Side-chain swaps in a nanobody against 5-hydroxyisourate hydrolase

Target, 5-hydroxyisourate hydrolase from Alphaproteobacteria: MSGRLTTHVLDTSIGFPAEGIRIALYSMENSDKNFIKELTTNSDGRTDQNLLNSEEFFFGHFELNFHVGEYLKSNINNFPNLQGLLYDVIPIKFTIFSDRNYHIPLLLSPFGYSTYLGS

Starting nanobody: QVQLQESGGGLVQPGGSLRLSCAASGRTSILLPVGWFRQAPGKGREFVASIRGPRDTTDYTDSVKGRFTISRDNAKNTMYLQMNNLKPEDTATYYCARSDTTKPVRNAEDYLHWGQGTQVTVSS

Backbone model:
């Protein structure tokens, strides 16, 4: 196949990429999560390798786990009235059903997040 | 670090069956090939079978096709080799191994993590 899976994490509370976010990818089979890969975001908020490259690409049900807790803790000084963390791990379940590039970014703040299919 | 542990070897008569298991410690990717090799005394390690990828793509050396079946349970992080119709020529130490490349590989040099081996002896 020629498709790939990529991501990007932007910290919308400061308008910069989020570095140091561990991202774990699983394929879902019934109730079982099968581990595929874990990568960490670089200074651009991207991963240095694709989550799935073309040789690894397959159709199925997937989950991305964005481990945002330690990142949000390290930035808590920007929100002095925030006494706890709302998020620790953000799970995003999705389906790959066609041979195309999938870009699934996370827009992250301490108060909310968004994800979408880029192109 | 991934560690691999084989079990299920033993002594069996020709025509008999054995099931080998390989338990992996640590989190392993389903994309990477895992496989079985065997080594008879005085010989090098010979490829037996492998399983890889999300569709459990299998590969077998010709001498075991139709007799051996590789499978795995990803939730238990365990791989199996069902060996039927065993022959004296199948006598060897059997090793499980894991590659660090997603490509199909048969050479022992492409496998970087190895178990300690389990003995299979087929004799009357």
């Amino acid at each position: 196949m020629s498709g790939r899976l990529t991501t990007h994490v932007l910290d919308t509370s400061i308008g910069f990429p989020a570095e140091g976010i561990r991202i774990a990818l699983y394929s879902m089979e019934n109730s079982d999560k099968n581990f595929i890969k874990e990568l960490t975001t670089n200074s651009d908020g991207r991963t240095d390798q694709n989550l799935l490259n073309s040789e690894e690409f397959f159709f199925g049900h997937f989950e991305l786990n964005f481990h945002v807790g330690e990142y949000l803790k390290s930035n808590i000084n920007n929100f002095p009235n925030l006494q706890g963390l709302l998020y620790d791990v953000i799970p995003i379940k999705f389906t790959i059903f066609s041979d195309r590039n999938y870009h699934i970014p996370l827009l992250l703040s301490p108060f909310g997040y968004s994800t979408y299919l880029g192109s | 670090q991934v560690q691999l542990q084989e079990s299920g070897g033993g002594l069996v008569q020709p025509g008999g069956s054995l099931r080998l298991s390989c338990a992996a410690s640590g989190r392993t990717s389903i994309l990477l090939p895992v496989g079985w090799f065997r080594q008879a005394p005085g010989k090098g390690r010979e490829f037996v079978a492998s399983i890889r990828g999300p569709r459990d793509t299998t590969d077998y050396t010709d001498s075991v096709k139709g007799r051996f079946t590789i499978s795995r349970d990803n939730a238990k992080n365990t791989m199996y080799l069902q060996m039927n119709n065993l022959k004296p020529e199948d006598t060897a130490t059997y090793y499980c191994a894991r590659s660090d490349t997603t490509k199909p590989v048969r050479n022992a040099e492409d496998y970087l993590h190895w178990g300690q081996g389990t003995q299979v002896t087929v004799s009357s």

The site combined strand residues of the target (Y26, N34 to I36, E38) with a short helix (S54 to E56) and its flanking loops. The nanobody met it mainly through CDR1, while P54 of CDR2 rested against target F58. Numbering is sequential along each chain and follows no antibody scheme.

All structures were computed, and every verdict on binding came from a predicted score for the interface, with nothing measured. Each design was built on and compared with the baseline, the best design up to that point.

1. V105L lengthened a CDR3 side chain that had no lasting contact with the target. The swap was predicted to be harmless, and the baseline stayed as it was. Leucine also made no steady contact, which probably explained the indifference.

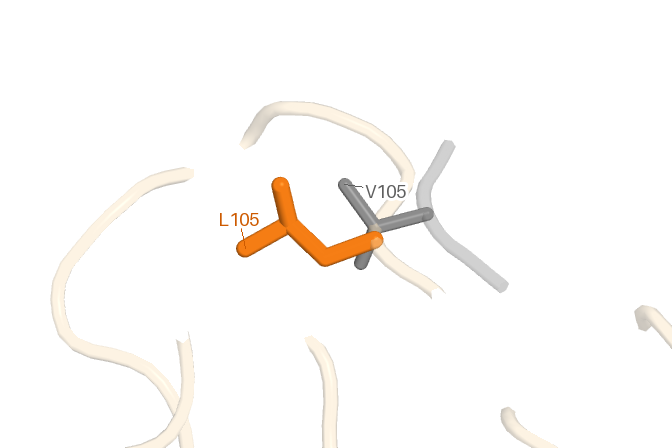
V105L, with the old side chain gray and the new one orange; target residues, blue in close-ups, are too distant to be drawn here. Dashes in these pictures mark polar contacts in a single prediction; a bond that most other predictions lack is treated as absent in the text.

2. L31Y replaced a CDR1 leucine that lay against target I36 and E56. Predicted affinity was far lower, and the nanobody could no longer be placed reliably on the target. The aromatic ring may have been too bulky for a space that suited leucine.

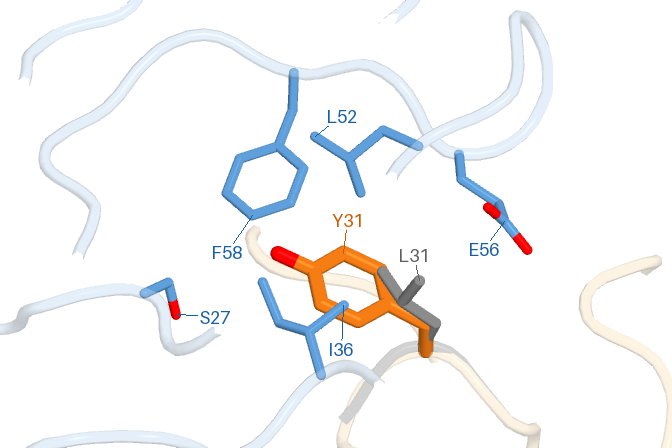
L31Y laid onto the baseline pose, near target I36, E56 and F58.

3. R27I, I30V and P54F came together. Binder R27 had formed a salt bridge with target E38, hydrogen-bonded to Y26 and leaned on F35. Binder I30 had touched target N34 and I36 and paired its backbone with that of F35, while binder P54 had met target F58. The design was inferior by the score, and its binding geometry was uncertain. Isoleucine cannot reproduce arginine's polar bonds, a plausible cost, but no swap could be singled out.

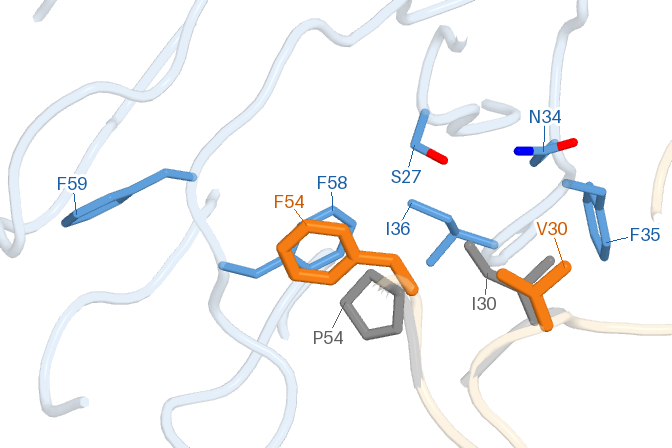
P54F and I30V laid onto the baseline pose, near target N34, F35, I36 and F58.

4. L31I, P54D and R55I changed the leucine beside target I36 and E56, the proline on target F58, and a CDR2 arginine without a steady partner. Together they were predicted to destabilize the complex greatly, and no trustworthy pose emerged. A carboxylate is a poor neighbor for a phenyl ring, which made P54D a suspect, though an unproven one.

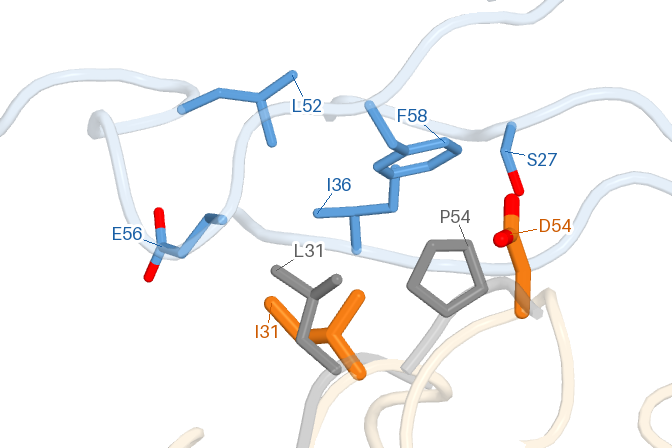
L31I and P54D laid onto the baseline pose, near target I36, E56 and F58.

5. S29N enlarged a CDR1 serine that sat against target I36 and hydrogen-bonded to its backbone. The swap was predicted to be very harmful and left the pose unresolved. Asparagine can also form hydrogen bonds, but its longer side chain probably did not fit so near the target's main chain.

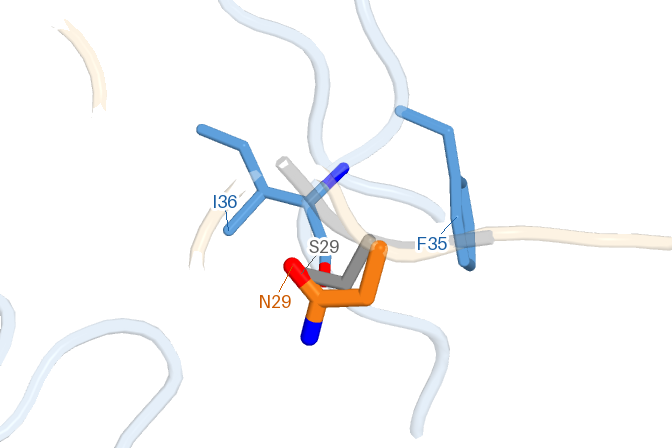
S29N laid onto the baseline pose, beside target F35 and I36.

6. S29V exchanged the same serine, with its bond to target I36, for a small hydrophobic residue. By the score this design was far inferior, and its contacts could not be assigned. Valine lacks a hydroxyl and branches close to the backbone, so a lost bond and crowding were both possible causes.

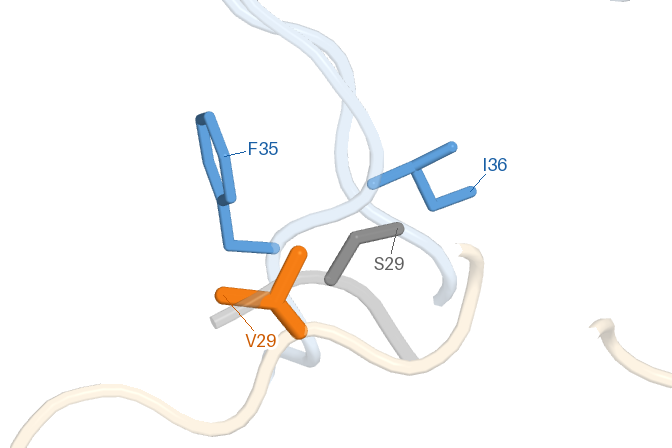
S29V beside target F35 and I36.

7. R27Q, T28S and L31D all fell in CDR1. The arginine had engaged target Y26, F35 and E38, the threonine had only grazed F35, and the leucine had contacted I36 and E56. Predicted affinity was much lower, with no dependable pose. Losing the salt bridge or putting an acid near target E56 could each have contributed, but the effects were not separable.

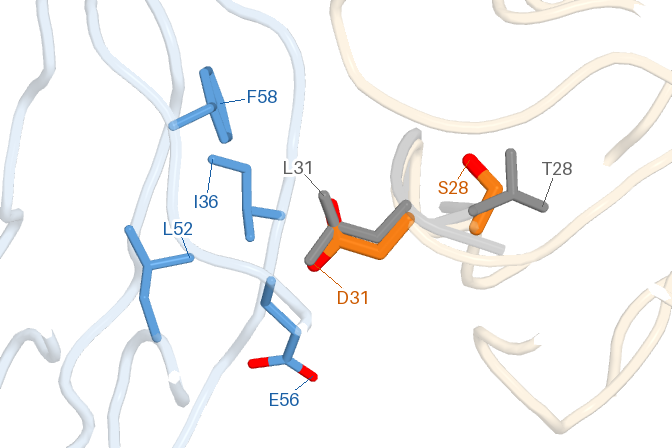
L31D and T28S laid onto the baseline pose, near target I36, L52, E56 and F58.

8. S29I put a larger hydrophobic residue in place of the serine bonded to the backbone of target I36. It was predicted to destabilize the complex severely, and the nanobody found no clear placement. Asparagine, valine and isoleucine had now fared alike, suggesting a need for serine's small size, its hydroxyl, or both.

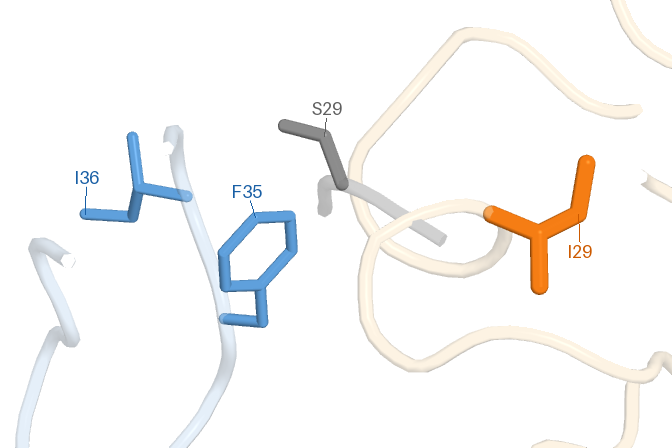
S29I laid onto the baseline pose, beside target F35 and I36.

9. S29H, I30P and T102M altered two CDR1 residues bonded to the backbone of target I36 and F35, plus a CDR3 threonine that brushed target E55 and E56. The combination was predicted to be very harmful, and its pose was doubtful. Histidine continued the pattern at binder position 29, and proline, which has no amide hydrogen, may have disturbed the backbone pairing. Blame could not be divided among the swaps.

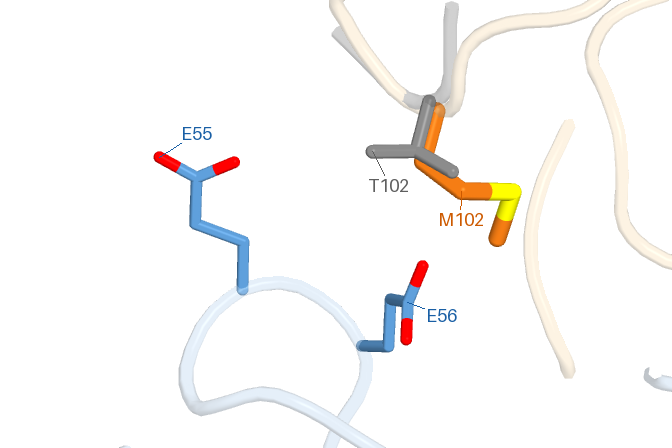
T102M laid onto the baseline pose, near target E55 and E56.

10. P54I replaced the CDR2 proline resting on target F58. Predicted affinity was far lower, and no reliable interface was obtained. Hydrophobicity alone was apparently not enough. Proline's compact ring may have shaped the loop, consistent with the losses in the designs carrying phenylalanine or aspartate here.

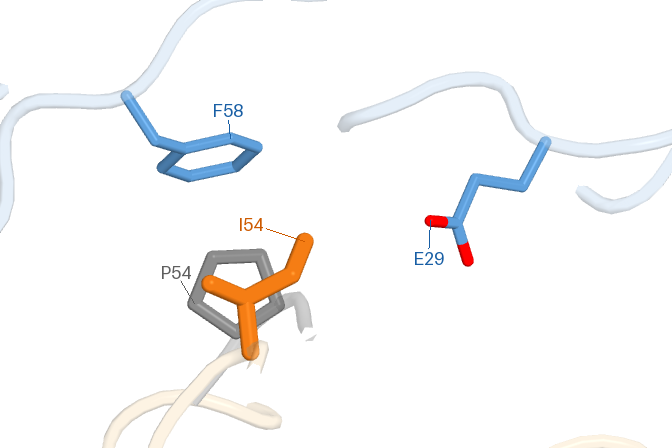
P54I near target E29 and F58.

11. L31I, L32A and V105L were combined. Of the old residues, only L31 had steady contacts, with target I36 and E56. The design was superior by the score and became the baseline, carrying all three swaps forward. Binder I31 kept the same partners, while A32 and L105 had none. Elsewhere, binder S29 gained contact with target F35, binder P54 reached target E56, and binder R55 hydrogen-bonded to the backbone of target E55. The loops may have settled differently against the target. V105L alone had been neutral, but neither CDR1 swap was isolated, so the credit belonged to the set.

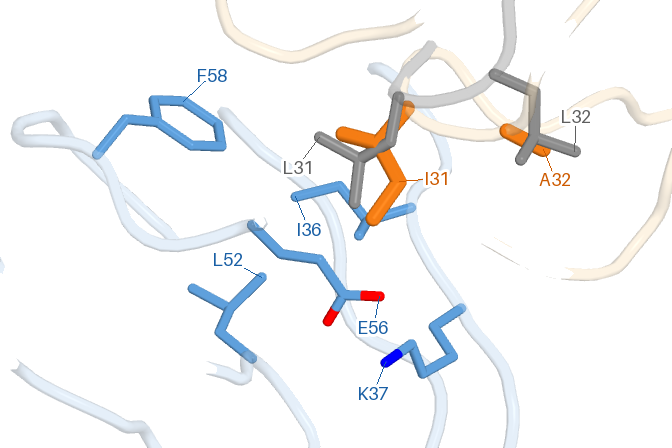
L31I and L32A near target I36, L52, E56 and F58.

12. D56N removed a negative charge from a CDR2 position with no persistent target contact. The swap was predicted to be helpful and joined the baseline. Binder N56 also lacked a partner, but binder R52 gained a salt bridge with target E55. Neutralizing the aspartate may have freed that arginine or eased repulsion from the target's acidic helix.

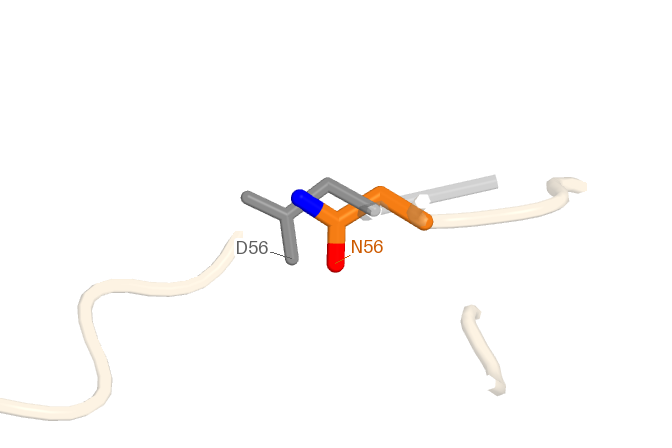
D56N, with no target residue near enough to draw.

13. T102K changed a threonine that, in this baseline, hydrogen-bonded to target N53 and E56 and nestled against the latter. Predicted affinity was much lower, and the swap was dropped. Lysine only skimmed target N53 and E55, and the salt bridge from binder R52 to target E55 disappeared. Although its charge matched the acidic surface, the long side chain apparently could not replace threonine's short-range bonds.

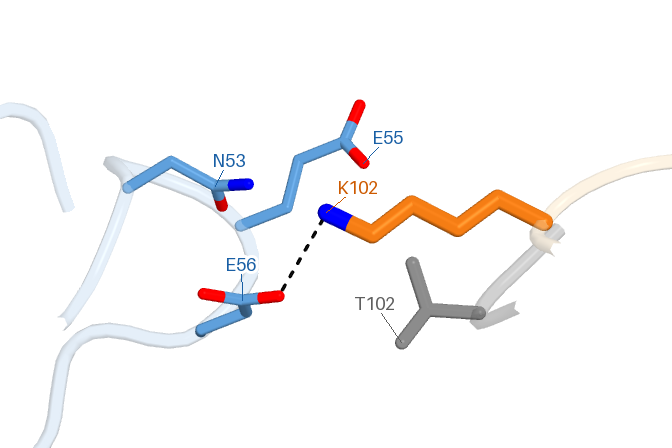
T102K, with the old binder laid onto the new pose, near target N53, E55 and E56.

14. S29V, I31Q and R55K came together. The serine had touched target F35 and bonded to I36, and the isoleucine had met I36 and E56. The arginine by now hydrogen-bonded to the backbone of target S54, E55 and F57. This design was far inferior by the score and had no credible pose. S29V had been very costly on the starting design and may have sufficed here, leaving the other swaps' roles unknown.

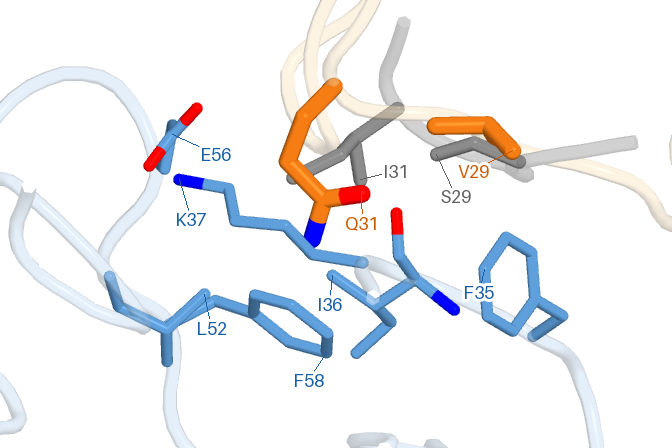
I31Q and S29V laid onto the baseline pose, near target F35, I36 and E56.

15. P33T replaced a CDR1 proline that had no regular contact with the target. The swap was predicted to stabilize the complex and was kept. Threonine made no steady contact either, so the contacts did not explain the gain. A change in loop flexibility was one possibility.

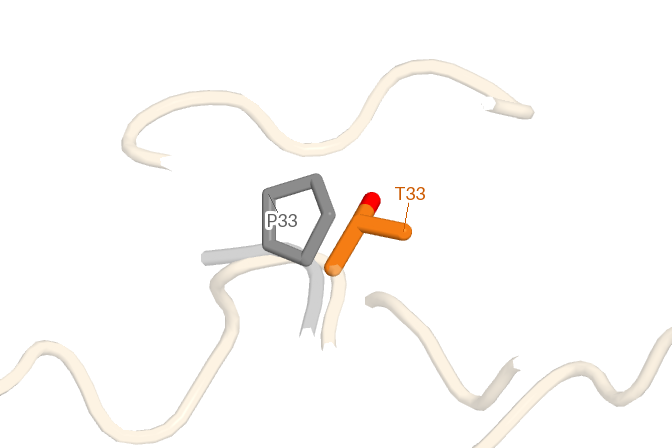
P33T, with no target residue near enough to draw.

Design 15 was the best overall. It carried L31I, L32A, P33T, D56N and V105L, and its predicted affinity was far higher than that of the start, with a confidently modelled interface.

Final nanobody: QVQLQESGGGLVQPGGSLRLSCAASGRTSIIATVGWFRQAPGKGREFVASIRGPRNTTDYTDSVKGRFTISRDNAKNTMYLQMNNLKPEDTATYYCARSDTTKPLRNAEDYLHWGQGTQVTVSS

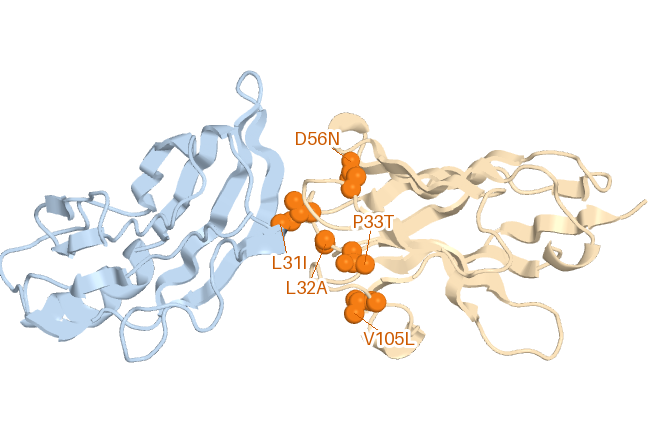
The final complex, with the target pale blue, the binder pale orange and side chains that differ from the start as orange spheres.

Along the target's strand, the predictions favored a binder with a positive R27 facing target E38, a small hydroxyl-bearing S29 at the backbone of target I36, and aliphatic I30 and I31 around that same residue. At the target's helix and adjoining loop, they favored binder R52 paired with target E55, a compact P54 against target E56 and F58, R55 bonded to the target backbone, and a short, polar T102 at target E56. Single swaps supported the preferences at binder positions 29, 54 and 102, while the others rested mostly on modelled contacts and combined swaps.

The predictions disfavored larger residues at binder position 29, tyrosine at 31, loss of proline at 54 and lysine at 102. They favored preserving the chemistry of the contact residues while adjusting their neighbors, as with threonine at 33 and a neutral asparagine at 56.